A nanobody against an archaeal DUF5615 protein

A phenylalanine, next to a lysine on one of the helices, marks this site on an archaeal DUF5615 domain-containing protein. The site also takes in other helices, a short strand and several loops. All structures and binding effects described here were computed, and none was measured.

Target: MILDIILDVNIPKKVKKMNNGTRVLHIGDVDTTMSDDDILHITSKFNSLIVTHDRKLALRASKKYRALYLKRNLSAQQIATCLDRNKKILKHASLFCSAEDCSNCS

Starting nanobody: EVQLVESGGGLVQAGGSLGLSCSASGLDLDINIMGWYRQAPGKQREFVARILGDSVTKYADTVKGRFTISRDNAKNTVYLQMNSLKPEDTAVYYCSSKDVFDREYWGQGTLVTVSS

Predicted complex (target, then binder):
């Protein structure tokens, strides 16, 4: 079973609708108050990329899983574009990525 | 084709218990967000419970401690065990699914009537 992307609650839900063909879960569709432990459990279960504005959650997730930290100053369209540009790299890249200005992760 | 079929509704006395089933076809229970909603006459449909995966659940405050959502992947079935039923729980209960492409699916509903 594969789930490509998990969007933390702090990512606008409409970002999910802007990614054709991508298997995306938004945590808010399950529980808007979901604990970090449950978020990490789902991330592990589905081997997904976790996307969040919460740097601490991203760093914690990156110990075992792929994580993308984004600054809060991005619009939903900018986030969707950033995910599209980085999703190929993040499938094969390091466990932690920060795309603060929506540049490619290195 | 995705289909969700609820069963198990009926008449039950207050304080009693009732188990609902949702038989799913054409979808993967493990990755989809499965849920139960209900609609009483003259009211808006309201959330009851959701399950993702094997153990991540959410309940409406009005049913916490009384209702339990669960699933059986071998039978491709989601359950709602309802205990300590009250007349206020009288509604048509709907099974729902949301897939990873944000597509939503609904069953036809099953009527639960709780008499005082």
């Amino acid at each position: 079973m594969i789930l490509d992307i998990i969007l933390d609650v702090n990512i606008p839900k409409k970002v999910k609708k802007m990614n054709n063909g991508t298997r995306v879960l938004h945590i808010g569709d399950v529980d808007t108050t979901m604990s970090d432990d449950d978020i990490l459990h789902i991330t592990s279960k589905f081997n997904s990329l976790i996307v969040t504005h919460d740097r601490k959650l991203a760093l914690r997730a990156s110990k075992k899983y792929r994580a993308l930290y984004l600054k809060r100053n991005l619009s939903a369209q900018q986030i969707a574009t950033c995910l599209d540009r980085n999703k190929k790299i993040l499938k094969h890249a390091s466990l932690f990525c920060s795309a603060e200005d929506c540049s490619n992760c290195s | 084709e995705v289909q969700l079929v609820e069963s198990g509704g009926g008449l039950v006395q207050a304080g009693g218990s009732l188990g609902l089933s949702c038989s799913a076809s054409g979808l993967d229970l493990d990755i989809n967000i499965m849920g139960w909603y209900r609609q009483a006459p003259g009211k808006q449909r309201e959330f009851v419970a959701r399950i993702l995966g094997d153990s991540v659940t959410k309940y409406a405050d009005t049913v916490k401690g009384r209702f339990t959502i669960s699933r059986d992947n071998a039978k491709n079935t989601v359950y709602l065990q309802m205990n300590s039923l009250k007349p206020e729980d009288t509604a048509v209960y709907y099974c729902s699914s949301k897939d990873v492409f944000d597509r939503e699916y609904w069953g036809q509903g099953t009527l639960v009537t709780v008499s005082s």

Residues are numbered sequentially along each chain, without an antibody numbering scheme. Every change was made in the nanobody, and each trial was compared with the parent, the best design up to that point.

Trial 1. Gly53→Arg in CDR2, with Lys98→Val and Asp102→Leu in CDR3, sent computed binding sharply down. No reliable pose emerged. In the parent, Lys98 had formed a salt bridge with target Asp29, and Asp102 with target Lys16, and hydrocarbon side chains could keep neither. The arginine may also have been repelled by target Lys45, which Gly53 had grazed.

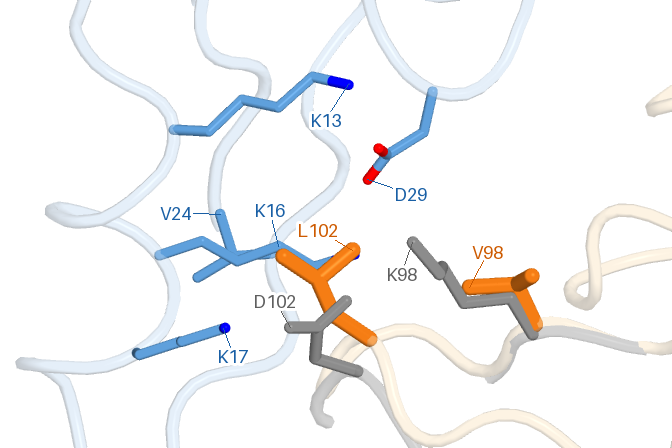
Asp102→Leu and Lys98→Val laid onto the parent's pose near target Lys16, Lys17 and Asp29, with old side chains gray, new ones orange and target residues blue. Dashes in these pictures mark polar contacts in a single prediction; the description keeps to bonds found in a majority of the models.

Trial 2. With Leu52→Phe in CDR2, computed binding went up. The leucine had rested against target Leu25, Val30 and Ile42, a hydrophobic patch where the strand meets the helices. The ring kept those contacts and reached target Phe46 too, probably filling the patch more completely. This variant became the parent.

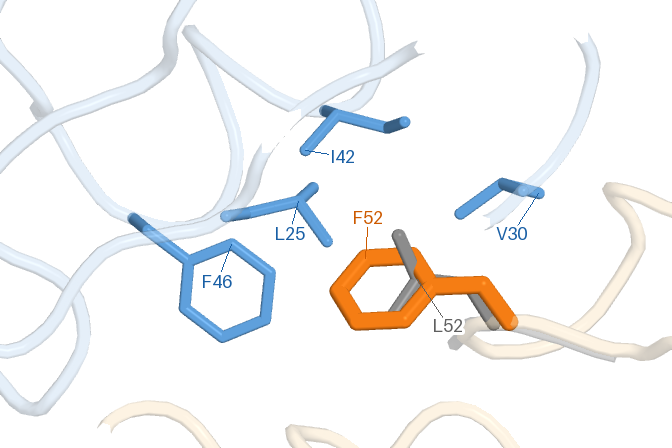
Leu52→Phe beside target Leu25, Val30, Ile42 and Phe46.

Trial 3. Ile33→Leu in CDR1 was combined with Phe52→Leu and Val56→Ala in CDR2, and computed binding fell a long way. The complex could not be placed with confidence. Ile33 had covered target Leu25, Asp29 and Val30, and Val56 had met target Met34 and Ile42. Reshaping one side chain and shrinking the others likely loosened the packing across the patch.

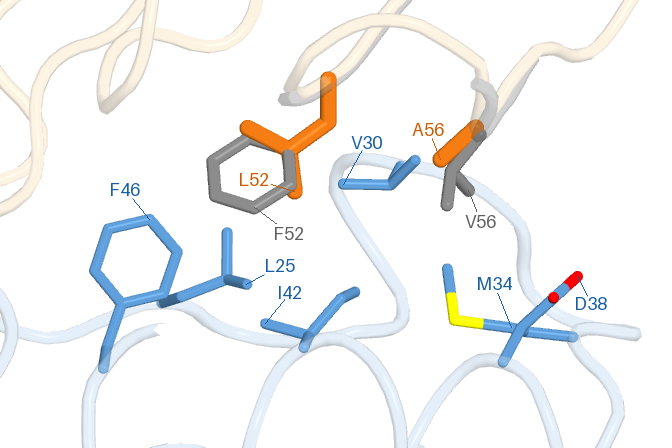
Phe52→Leu and Val56→Ala laid onto the parent's pose near target Leu25, Met34, Ile42 and Phe46.

Trial 4. Lys58→His in CDR2 and Phe101→Ile in CDR3 lowered computed binding. The histidine made a hydrogen bond to target Asp31 where the lysine had made a salt bridge. Ile101 found no steady partner, whereas the ring had lain against target Gly21 and Arg23. Nanobody Val100 also lost its backbone hydrogen bond to target Val24, and Asp102 its packing against target Lys16, suggesting a looser CDR3.

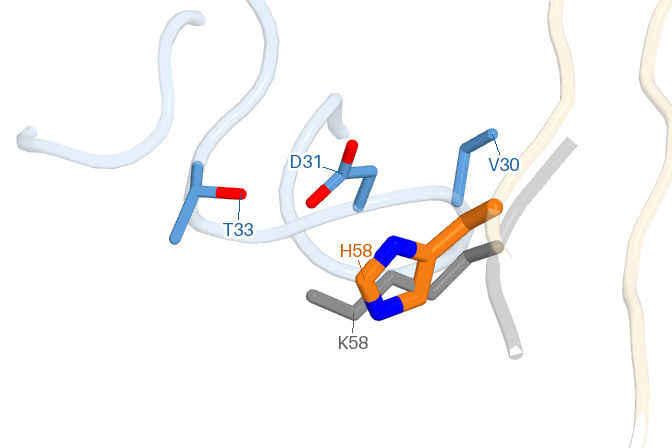
Lys58→His near target Val30, Asp31 and Thr33.

Trial 5. Computed binding dropped steeply after Asp28→Lys in CDR1 and Arg50→Lys and Thr57→Tyr in CDR2. The contacts do not explain why. Lys50 hydrogen-bonded to the backbone of target Asp29 and Val30, as the arginine had. Position 28 had no steady partner before or after, and position 57 gave up only a glancing touch on target Asp31.

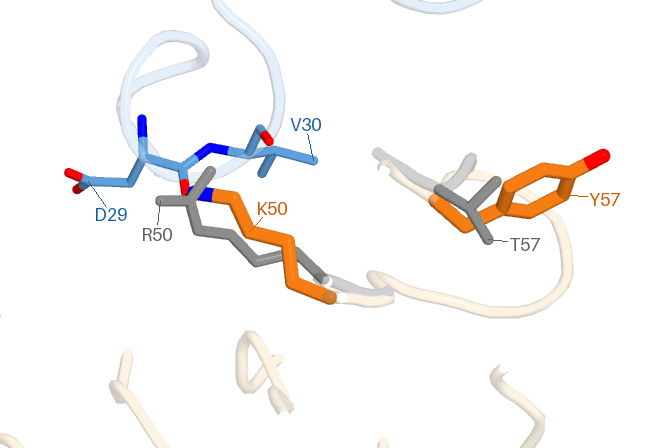
Arg50→Lys and Thr57→Tyr, with target Asp29 and Val30.

Trial 6. Pairing Phe52→Leu with Asp102→Glu took computed binding far down. No dependable pose was found. The changes removed the ring that reached target Phe46 and lengthened the acid that had paired with target Lys16 and Lys17. The starting design had docked with Leu52, so the reversion alone seems an incomplete explanation.

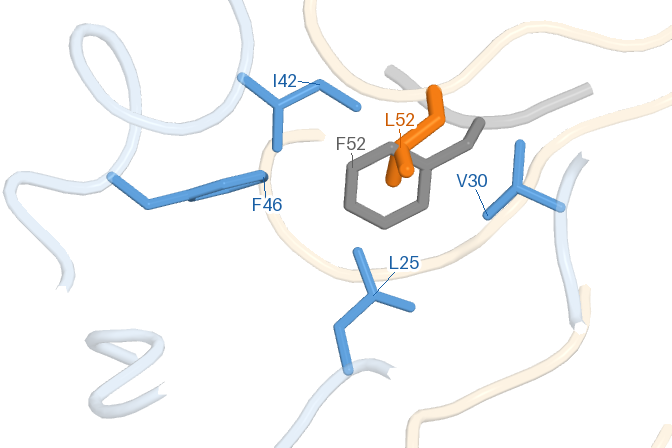
Phe52→Leu among target Leu25, Val30, Ile42 and Phe46.

Trial 7. Ser55→Ala in CDR2 with Asp102→Glu brought computed binding down. The glutamate kept the salt bridge to target Lys16, lost the one to Lys17 and remained near the like charge of target Asp29. Nanobody Val100 lost its backbone bond to target Val24, and Ile31 shifted from target Ile2 to Met1. Ser55 had only brushed target His41, so the longer acid seemed the likelier cause.

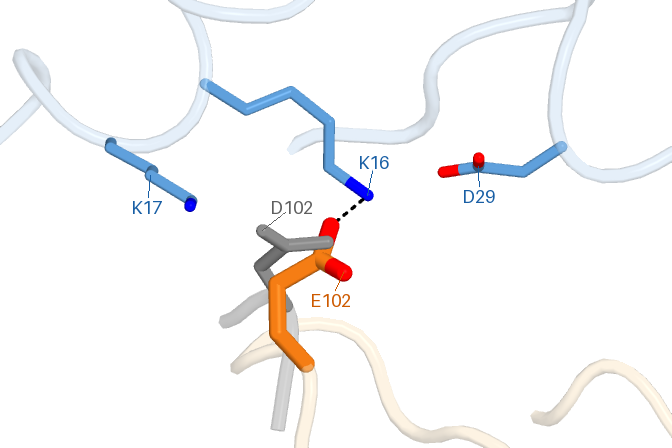
Asp102→Glu near target Lys16, Lys17 and Asp29.

Trial 8. Asp28→Glu in CDR1 and Val100→Ala in CDR3 raised computed binding. The longer acid just reached target Ile2. Alanine kept both the packing against target Arg23 and the backbone hydrogen bond to Val24, so the valine's branches were apparently dispensable. These small differences hardly explain the gain, but both changes were carried forward.

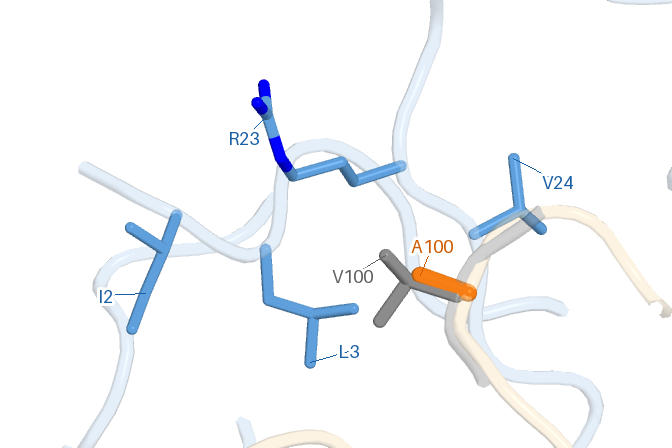
Val100→Ala beside target Ile2, Leu3, Arg23 and Val24.

Trial 9. Ile33→Thr, made alone, caused a large fall in computed binding. The model no longer settled on a trustworthy pose. Threonine is branched like isoleucine but smaller and polar. It would probably cover target Leu25 and Val30 less well, while putting a hydroxyl against their hydrocarbon surfaces.

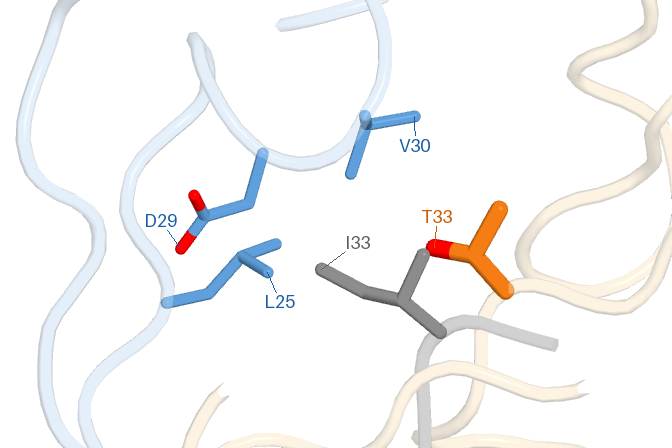
Ile33→Thr near target Leu25, Asp29 and Val30.

Trial 10. With Asp30→Glu in CDR1 and Gly53→Asp and Val56→Ile in CDR2, computed binding rose. Glu30 packed against target Phe46, which the aspartate had scarcely reached. Asp53 formed a salt bridge with target Lys45 as nanobody Asp54 lost its own, so the lysine exchanged partners. Ile56 held target Ile42 but not, in this model, Met34. Their separate contributions were unknown, and all three entered the parent.

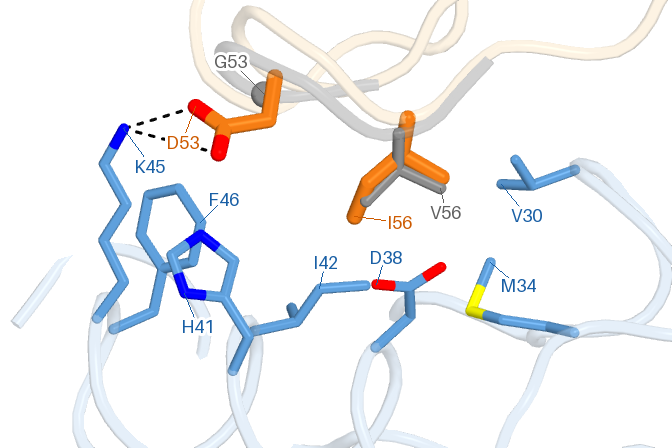
Val56→Ile and Gly53→Asp facing target Met34, Ile42, Lys45 and Phe46.

Trial 11. Leu29→Phe and Asn32→Ser in CDR1, together with Lys98→Leu in CDR3, moved computed binding up. Neither CDR1 position had steady target contact before or after. Leu98 still packed against target Asp29, showing that this design could do without the lysine's salt bridge. Meanwhile nanobody Glu28 gained packing and a salt bridge with target Arg23, perhaps because its loop had adjusted. All three changes were kept.

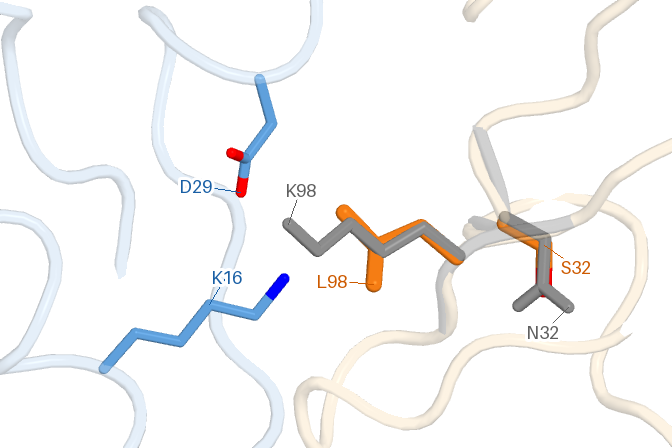
Lys98→Leu and Asn32→Ser, with target Lys16 and Asp29.

Trial 12. Glu28→Gln, Phe52→Tyr and Asp102→Asn drove computed binding well down. The pose was too uncertain to read. The amides removed negative charge beside target Arg23 at one position and beside Lys16 and Lys17 at the other, while tyrosine brought a hydroxyl to the hydrophobic patch. Any of these could have contributed.

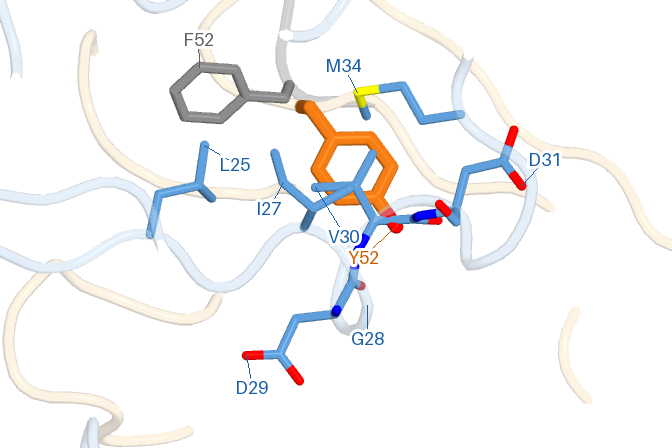
Phe52→Tyr laid onto the parent's pose near target Leu25, Val30 and Met34.

Trial 13. Computed binding went down with Ile31→Val in CDR1 and Arg50→Ala and Ser55→Leu in CDR2. The shorter Val31 kept target Phe46 but lost Met1 and Arg23. Ala50 could not replace the arginine's hydrogen bonds to the backbone of target Asp29 and Val30, or its packing on Val30. Leu55 found no lasting contact. Lost reach at positions 31 and 50 was a plausible cause.

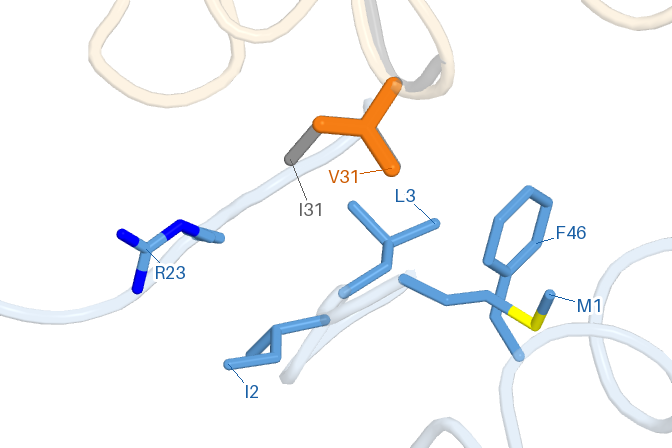
Ile31→Val near target Met1, Arg23 and Phe46.

Trial 14. Ile31→Thr, Ile33→Pro and Ala100→Gly cut computed binding severely. No convincing complex remained. The isoleucines had together covered a stretch of the target from Met1 and Phe46 to Leu25 and Val30, and both replacements offered less hydrocarbon. Proline may also have distorted CDR1, and glycine may have loosened the backbone that bonded to target Val24.

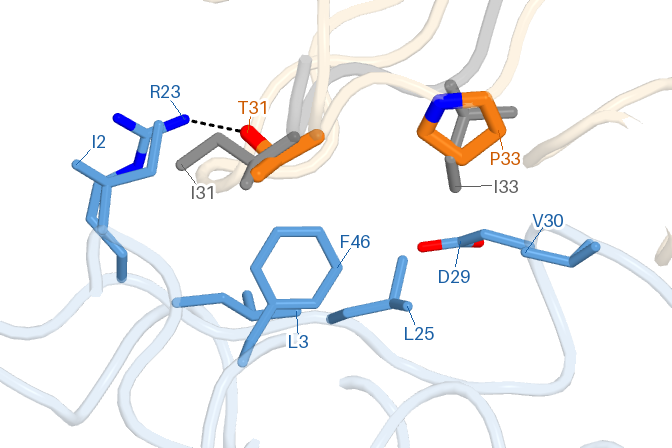
Ile31→Thr and Ile33→Pro near target Arg23, Leu25, Val30 and Phe46.

Trial 15. After Glu28→Thr, Ile56→Val and Phe101→Gly, computed binding was far lower. Thr28 lost target Met1 and the salt bridge to Arg23. Val56 kept target Met34 and Ile42 but not Asp38, which the isoleucine reached in this parent. Gly101 only skimmed the target where the ring had lain along Gly21, Thr22 and Arg23. Nanobody Ile31 also left target Met1, and Ala100 lost its bond to target Val24, suggesting that this whole edge had loosened.

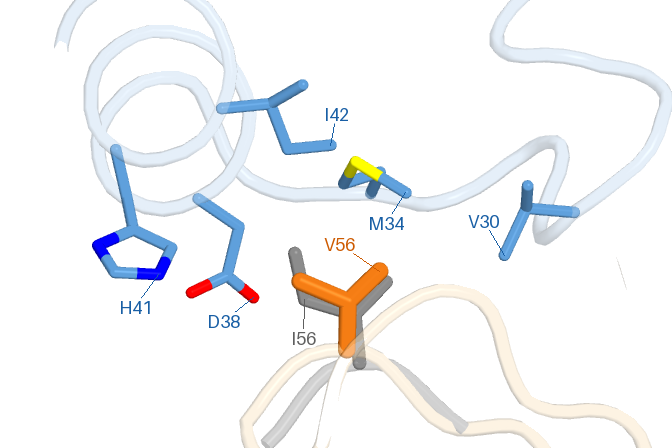
Ile56→Val beside target Met34, Asp38 and Ile42.

Trial 16. The single change Ile31→His pulled computed binding down heavily. Histidine added hydrogen bonds to target Arg23 and the backbone of Ile2, but lost target Phe46. Nanobody Glu28 stopped packing against target Met1 and Arg23, and Glu30 against target Phe46. The new polar bonds apparently could not make up for the packing lost along CDR1.

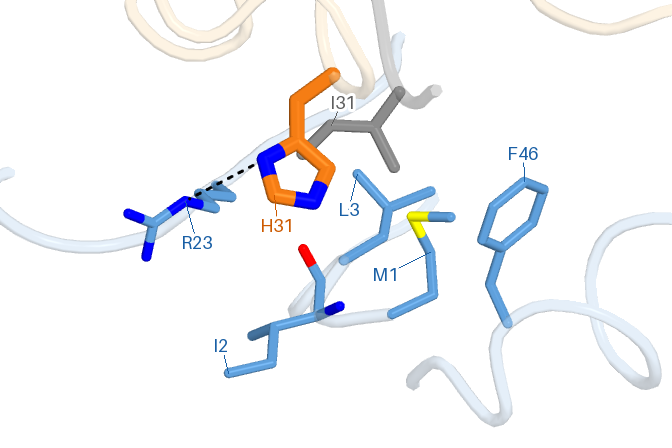
Ile31→His among target Met1, Ile2, Arg23 and Phe46.

Trial 17. Ala100→Leu and Phe101→Leu reduced computed binding. Leu100 added target Leu3 and Leu25 to its contact with Arg23 but gave up the backbone bond to Val24, and Leu101 had no steady partner. Nanobody Ile31 gained target Ile2, while Glu28 and Glu30 lost the same packing as in the previous trial. Bulk at position 100 may have crowded CDR1, though the missing ring could also have been responsible.

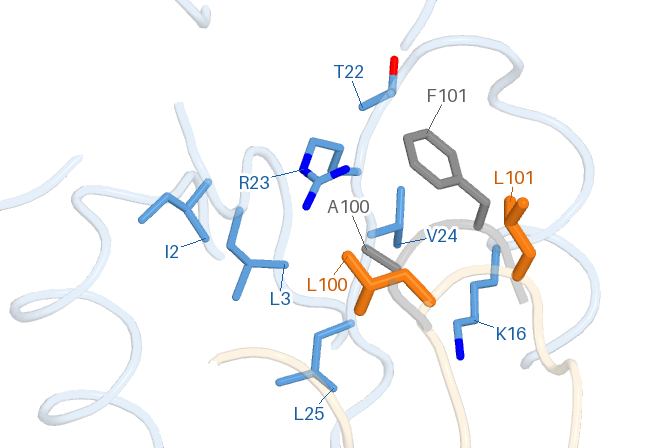
Ala100→Leu and Phe101→Leu near target Leu3, Arg23, Val24 and Leu25.

The best design was the one from trial 11, with computed binding far above the start and a confidently predicted interface. It carried Asp28→Glu, Leu29→Phe, Asp30→Glu, Asn32→Ser, Leu52→Phe, Gly53→Asp, Val56→Ile, Lys98→Leu and Val100→Ala.

Final nanobody: EVQLVESGGGLVQAGGSLGLSCSASGLEFEISIMGWYRQAPGKQREFVARIFDDSITKYADTVKGRFTISRDNAKNTVYLQMNSLKPEDTAVYYCSSLDAFDREYWGQGTLVTVSS

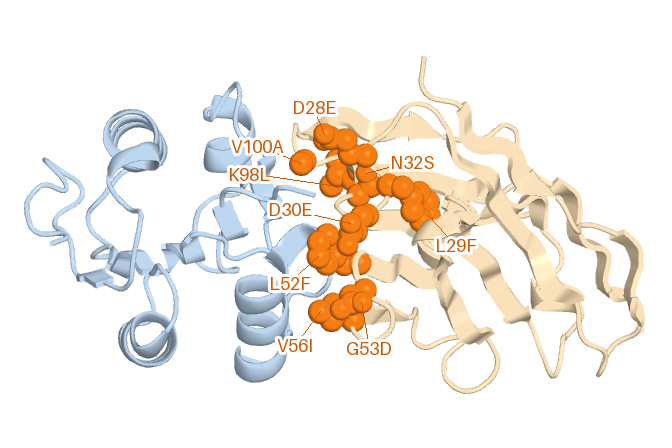
The final complex, with the target pale blue, the nanobody pale orange and side chains that differ from the start as orange spheres.

Against this target, the predictions favored a closely fitted hydrophobic center. The clearest evidence came from single changes: the nanobody did best with Phe52 over target Leu25, Val30, Ile42 and Phe46, Ile33 on Leu25 and Val30, and Ile31 against Met1, Arg23 and Phe46. Nanobody Ile56 extended this surface to target Met34.

The preferences around the rim were less certain, since they came from combined changes. The favored design placed acids near the target's basic residues: Glu28 by Arg23, Asp53 by Lys45, and Asp102 by Lys16 and Lys17. It kept nanobody Arg50 on the backbone of target Asp29 and Val30, and Lys58 on target Asp31. In CDR3, a small residue at 100 bonded to the backbone of target Val24, with an aromatic ring at 101 beside target Arg23. Position 98 needed no charge.

The predictions argued most directly against polar side chains at nanobody positions 31 and 33, even when they offered new hydrogen bonds. More tentatively, they advised against replacing Phe52, Arg50 or Asp102, and against removing Phe101, whose loss was always accompanied by loss of the backbone bond to the target's strand.